Side-chain substitutions in a minibinder against a crystallin domain protein

The target was a beta/gamma crystallin 'Greek key' domain-containing protein from Poeciliinae.

Target sequence: MCLQWMRLFVFFQIVFYEGQDFQGKSYDCKGDSADLYNYIRRCNSVKVQAGWWALYERNNFSGYQYIIGPGEYTGYGQWMGFNDCVRSCKIIKNCKGPLKLKLYGRPNFNGPTLEVTDNLNSLREKWPYQVMSCKVLQGSWVFYEHPNFSGRQYLLEKGEYGSPAEWGALTATIGSVRGVMELPKSDS

Starting binder: MTPQEIKDKTLAELRKLLDELIEQAAKAMAKYVATEDPKEIKRLDKKIAKLAKKIDKTEAMMRAVNAL

Predicted complex (target, then binder):
Amino acid sequence: MCLQWMRLFVFFQIVFYEGQDFQGKSYDCKGDSADLYNYIRRCNSVKVQAGWWALYERNNFSGYQYIIGPGEYTGYGQWMGFNDCVRSCKIIKNCKGPLKLKLYGRPNFNGPTLEVTDNLNSLREKWPYQVMSCKVLQGSWVFYEHPNFSGRQYLLEKGEYGSPAEWGALTATIGSVRGVMELPKSDS
Amino acid sequence: MTPQEIKDKTLAELRKLLDELIEQAAKAMAKYVATEDPKEIKRLDKKIAKLAKKIDKTEAMMRAVNAL
């Protein structure tokens, strides 16, 4: 069996570690898991080899959400967590452009609207309303409660969301939004 | 009690508070989504904003305790 063929079929990989700094028991995960507890009981560091992942505090993709891409995360603070609980995870699909999102000022796709096709680090500059419903038309998106991609995070994949509860939000206030992109822009 | 046992108890108490605040925010949000009364919308906006600040503070306290 050719090693190049094996690389083609093993595209997404994430490794969970029980200790900080990639120490202790580990679990190599290659796909969605509704319950990680049988494989790893604490998660204090993570290596994302490929793809973008949503980590969930509780099983069945519930609780706090942490959206992370390729890289090394030496402690749960690096994914904005506050404990070592990661109980489910999934691979985020549609991590390539184009991006298209439609925001609505009232529930059930009513009220003022805004189409968004790029990252917005300060949504309020273009959208003075709450986000009460939305449609993800192209790509996958992360909503953040605060500007500059900070605060509680919510993954939205392609679909229609008639109220904030449908994307797991505690409030209708969204400060920033960005697409899940396979390659982040360079800082330099 | 050991320092770790104190930490675990403190985190459990903070998590209980966090879950209570989250439940209150979910109930307020459900009312906010359902109402068309402008006065009630304004009242619920303020209530949800206050709950969100309390949730933010509780999360920060949990992060601080976890760092000990």

All structures and binding effects were predicted from computer models of the interface, and none was measured.

Relative to the starting binder, which served as the first template, Leu18Ile with Arg63Leu was predicted to bind worse. In the binder's first helix, Leu18 had rested against target Tyr64 and Phe82, whereas isoleucine only grazed Tyr64. In its second helix, Leu63 still met target Phe82 but could not replace arginine's hydrogen bond to the backbone of target Met80. Either loss may have mattered.

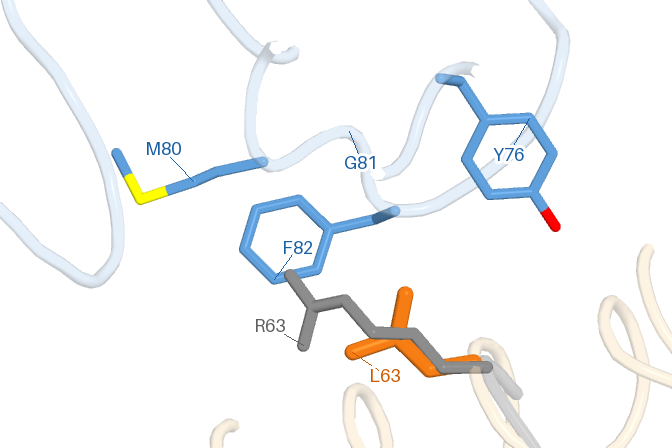
Arg63Leu near target Tyr76, Met80 and Phe82, with the old side chain gray, the new one orange and target residues blue. Dashes in these pictures mark polar contacts in a single prediction; the text counts only contacts that most of the models share.

With Arg15Asn, Ile22Arg, Met29Phe and Tyr32Leu, predicted affinity fell sharply. The variant could not be placed reliably on the target, so its contacts were unknown. In the template, Arg15 had formed a salt bridge with target Glu57, while the other three residues covered a largely nonpolar patch including target Met132, Pro164 and Leu170.

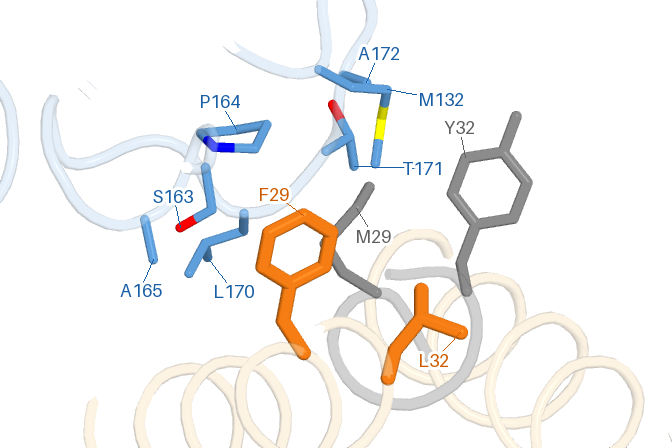
Met29Phe and Tyr32Leu near target Met132, Pro164 and Leu170.

In the design carrying Met29Gln and Asn66Ala, the modelled hold on the target was weaker. Methionine had fitted against target Pro164, Thr171 and Ala172, which the more polar glutamine only brushed. Ala66 stayed against target Tyr76 but lacked asparagine's hydrogen bonds to that residue and to the backbone of target Phe82.

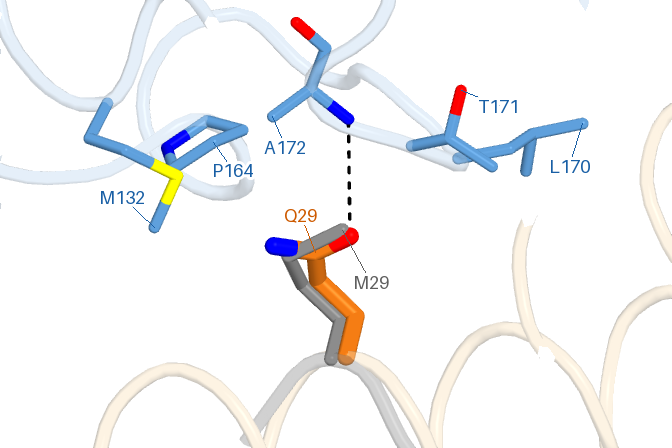
Met29Gln beside target Pro164, Thr171 and Ala172.

Ala52Ser was paired with Asp56Glu, and predicted binding diminished. Binder position 52 made only glancing contact before and after. The longer Glu56 lost aspartate's hydrogen bond to target His146 and salt bridge with target Arg152, yet remained near the negative target Glu145. This suggested that reach mattered here as well as charge.

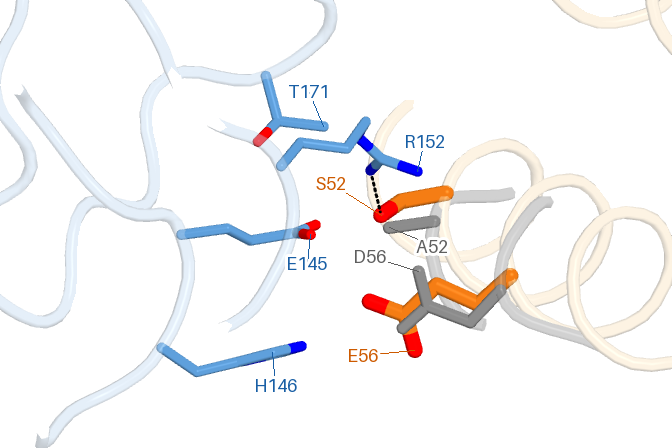
Asp56Glu and Ala52Ser near target Glu145, His146, Arg152 and Thr171.

Compared with the template, Ile48Glu with Lys57Ala was predicted to bind better. Ile48, in the second helix, had simply leaned on target Thr171. Glutamate kept that contact and added hydrogen bonds to target Gln130, Thr173 and the Ala172 backbone, although binder Asp45 lost its own bond to Gln130. Position 57 had no consistent target contact in either form, making the new polar network the likelier cause. This design became the template.

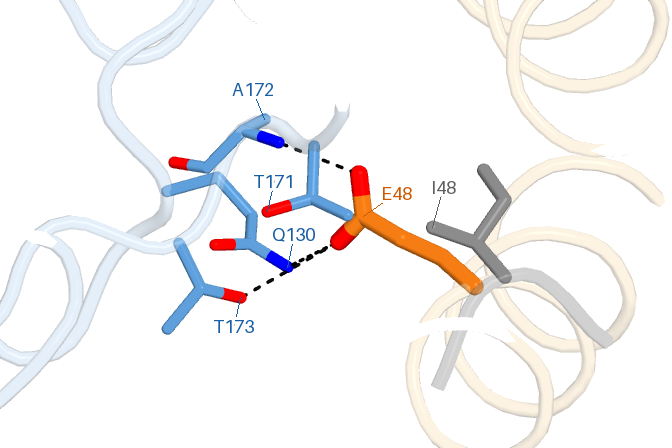
Ile48Glu among target Gln130, Thr171, Ala172 and Thr173.

After Glu59Gln and Arg63His, computed affinity dropped steeply, and no dependable binding geometry emerged. Binder Glu59 had hydrogen-bonded to target Tyr64 and formed a salt bridge with target Arg152, which neutral glutamine could not reproduce. Histidine may also have been too short to reach the backbone of target Met80 as arginine had.

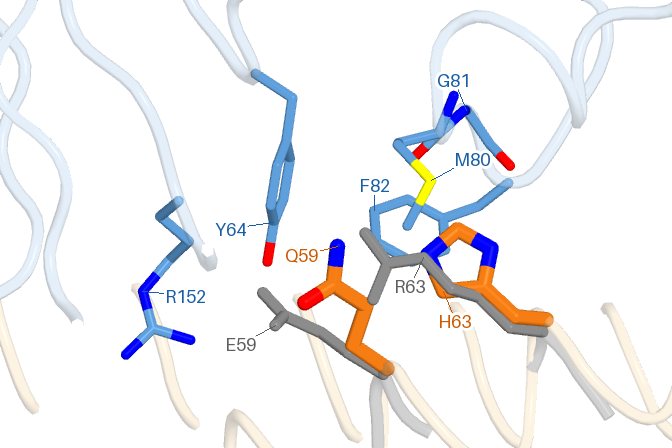
Glu59Gln and Arg63His, overlaid on the template's pose, near target Tyr64, Met80, Phe82 and Arg152.

In the Leu11Trp, Asp19Gln, Glu48Ser and Asp56Asn design, the predicted grip was far weaker and the binder's placement uncertain. Leu11 had made no lasting contact, but the other substitutions removed three engaged carboxylates. Asp19 had paired with target Arg58, Asp56 with target Arg152, and Glu48 had supplied the hydrogen bonds around target Thr173.

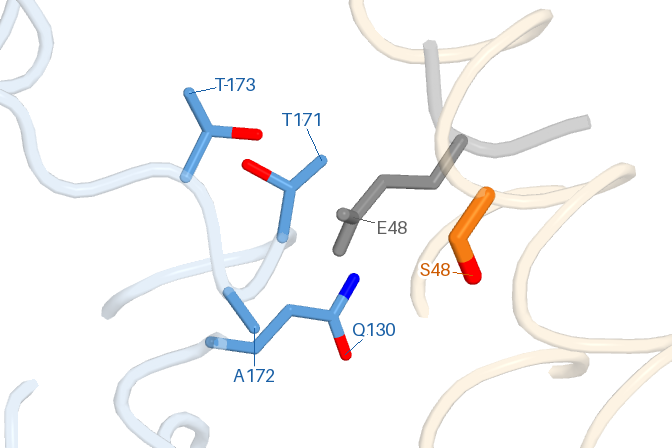
Glu48Ser beside target Gln130, Thr171, Ala172 and Thr173.

Glu48Ile was combined with Ile55Lys, and modelled binding was greatly diminished. Restoring isoleucine at 48 left only the contact with target Thr171. Lys55 gained a salt bridge to target Glu145 but gave up packing against target Arg152 and Leu170, while binder Asp56 lost its bridge to Arg152. The new charge pair apparently could not repay these losses.

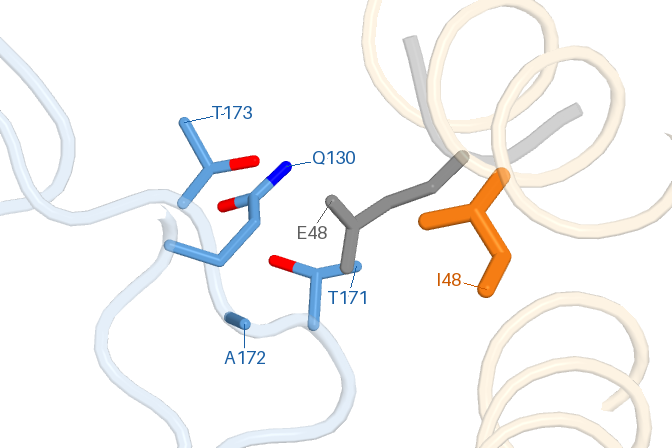
Glu48Ile beside target Gln130, Thr171, Ala172 and Thr173.

Relative to the template, Ile55Leu with Met62Ile was expected to bind better. Both second-helix positions stayed hydrophobic and kept their partners, target Arg152 and Leu170 for position 55 and target Phe82 for position 62. Binder Ala25 also settled against Leu170. A closer fit was plausible, but the contacts did not clearly explain the gain. Both substitutions entered the template.

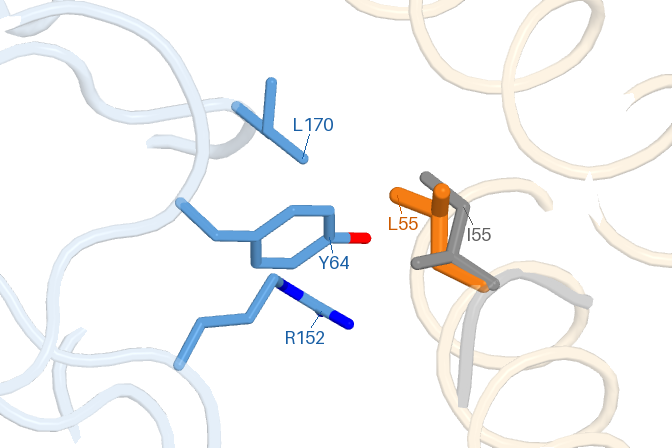
Ile55Leu near target Tyr64, Arg152 and Leu170.

With Ala25Leu, Ala28Asn, Tyr32Leu and Asp45Gln, predicted affinity increased. Gln45 lay against target Gln130 and hydrogen-bonded to it, where the shorter aspartate had scarcely reached. Leu32 retained contact with target Met132, and its backbone bonded to target Arg106. Leu25 remained against target Leu170, which binder Leu55 now left, and Asn28 found no regular partner. All four were carried forward, though their separate contributions were unknown.

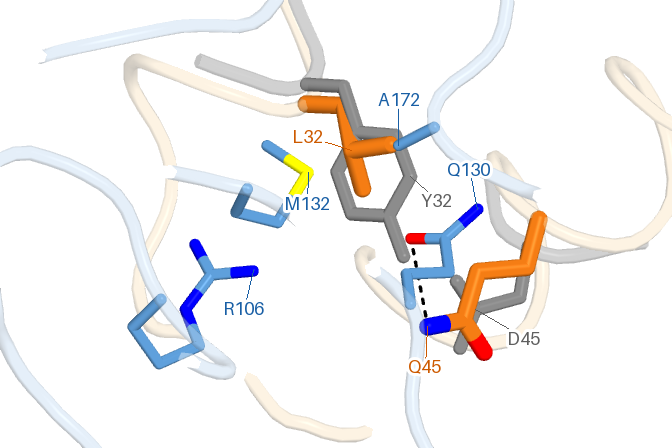
Tyr32Leu and Asp45Gln near target Arg106, Gln130 and Met132.

In the Glu48Trp and Asp56Glu design, the computed hold was much weaker. Tryptophan covered target Gln130, Thr171 and Ala172 but made none of glutamate's hydrogen bonds, while Glu56 again lost the bonds to target His146 and Arg152. Added bulk seemed a poor exchange for these polar interactions.

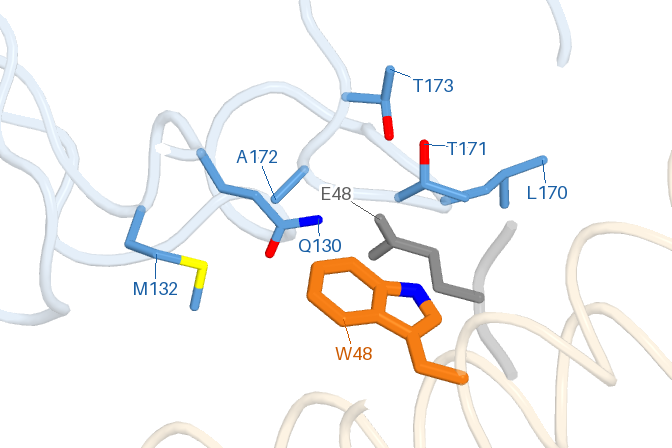
Glu48Trp among target Gln130, Met132 and Leu170 through Thr173.

Leu18Val, Ile22Leu, Glu48Val and Ala52Gly were introduced together, and predicted binding was severely reduced, with no trustworthy model of the complex. Valine could not supply Glu48's hydrogen bonds and, at position 18, offered less surface to target Tyr64 and Phe82. Glycine may also have loosened the binder's second helix.

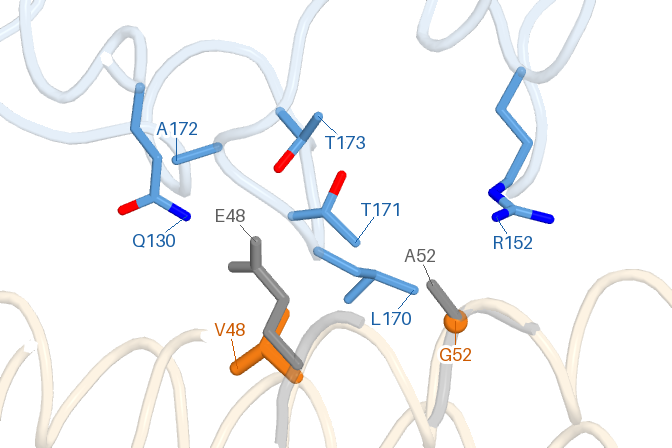
Glu48Val and Ala52Gly, overlaid on the template's pose, near target Gln130, Arg152 and Thr171.

Against the template, the combination of Glu20Lys, Gln45Asp, Glu48Ile and Glu59Pro was predicted to bind far worse. Its contacts could not be assigned. Glu20 had lacked a stable partner, but Gln45 and Glu48 had both bonded to target Gln130. Proline removed the charge that paired with target Arg152 and probably distorted the helix.

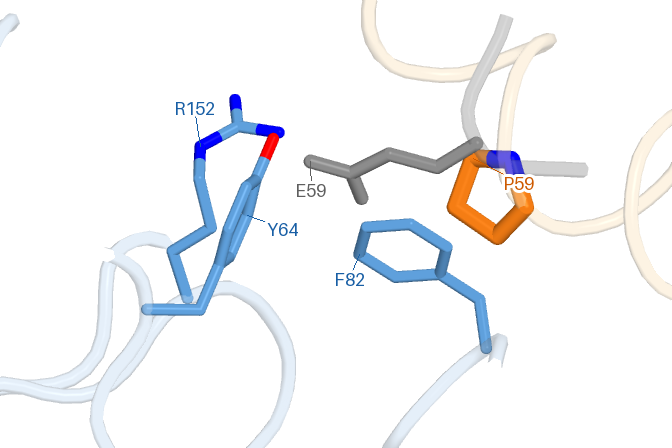
Glu59Pro, overlaid on the template's pose, near target Tyr64, Phe82 and Arg152.

Following Arg15Tyr, Gln45Asn, Asp56Leu and Glu59Ser, expected affinity decreased greatly, and the binding mode was unresolved. The design lacked both acids that had engaged target Arg152, along with the arginine that had paired with target Glu57. Lost salt bridges were therefore a reasonable explanation.

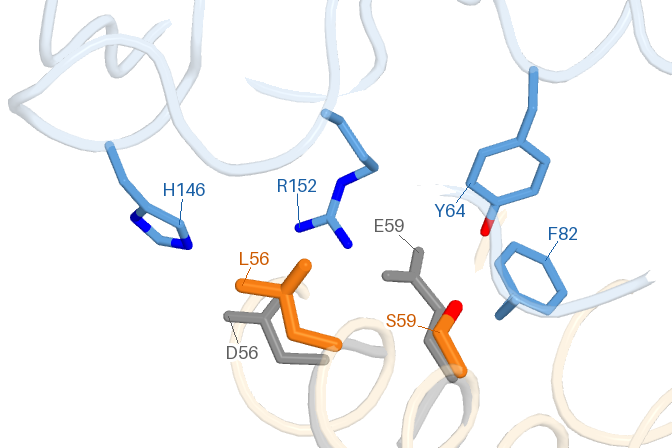
Asp56Leu and Glu59Ser, overlaid on the template's pose, near target Tyr64, His146 and Arg152.

In the Asp37Ser and Thr58Val design, the predicted hold was essentially unchanged. Neither binder position, 37 in the loop or 58 in the second helix, consistently touched the target before or after. Binder Asp56 lost its hydrogen bond to target His146 without evident cost. The template was retained.

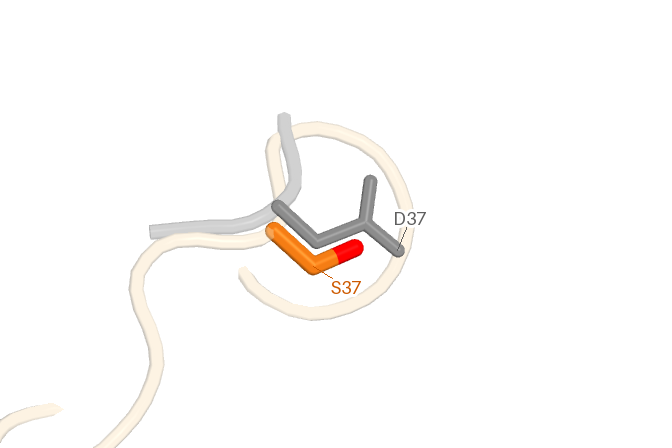
Asp37Ser, with no target residue close enough to be drawn.

Asp19Pro, Glu48Arg, Ala52Gly and Leu55Ala were combined, and computed binding was greatly diminished. No reliable complex was available to show why. Arginine reversed the charge at 48, alanine offered less surface to target Arg152, and proline removed the partner of target Arg58. Proline and glycine may also have destabilized the helices.

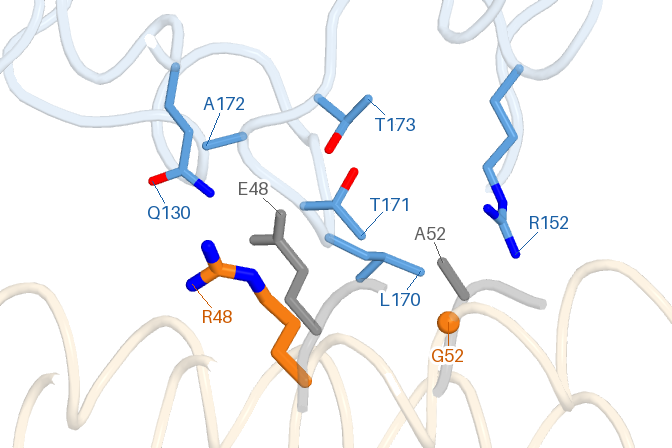
Glu48Arg and Ala52Gly near target Gln130, Arg152, Thr171 and Thr173.

The best design carried Ala25Leu, Ala28Asn, Tyr32Leu, Asp45Gln, Ile48Glu, Ile55Leu, Lys57Ala and Met62Ile. Its interface was modelled with confidence, and it was predicted to bind far better than the starting binder.

Final binder: MTPQEIKDKTLAELRKLLDELIEQLAKNMAKLVATEDPKEIKRLQKKEAKLAKKLDATEAMIRAVNAL

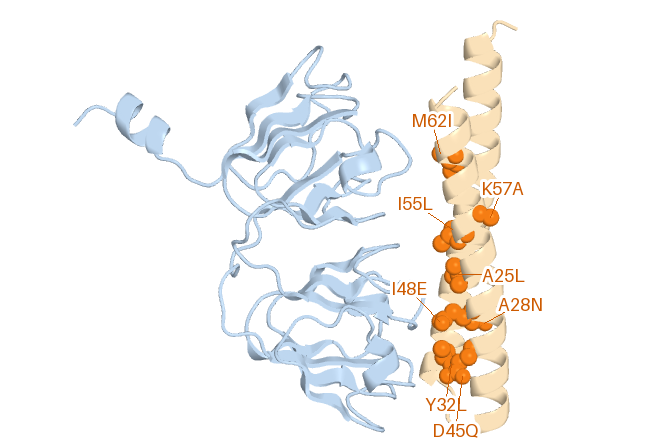
The final complex, with the target pale blue, the binder pale orange and side chains that differ from the start as orange spheres.

Overall, the predictions favored a binder with well-placed polar groups on its second helix: glutamate at 48 for target Gln130, Ala172 and Thr173, glutamine at 45 for Gln130, and aspartate at 56 with glutamate at 59 for target Arg152. Binder Arg15 and Asp19 complemented target Glu57 and Arg58, while binder Arg63 and Asn66 engaged target Phe82. Nonpolar side chains were favored at binder positions 18 and 62 against Phe82, 22 and 25 against target Leu170, 29 and 32 against target Pro164 and Met132, and 55 alongside Arg152.

The predictions argued against replacing Glu48, lengthening Asp56, neutralizing the interface acids, putting polar groups at 22, 29 or 55, and introducing proline or glycine into the helices. Because every design combined substitutions, each of these preferences remained an inference.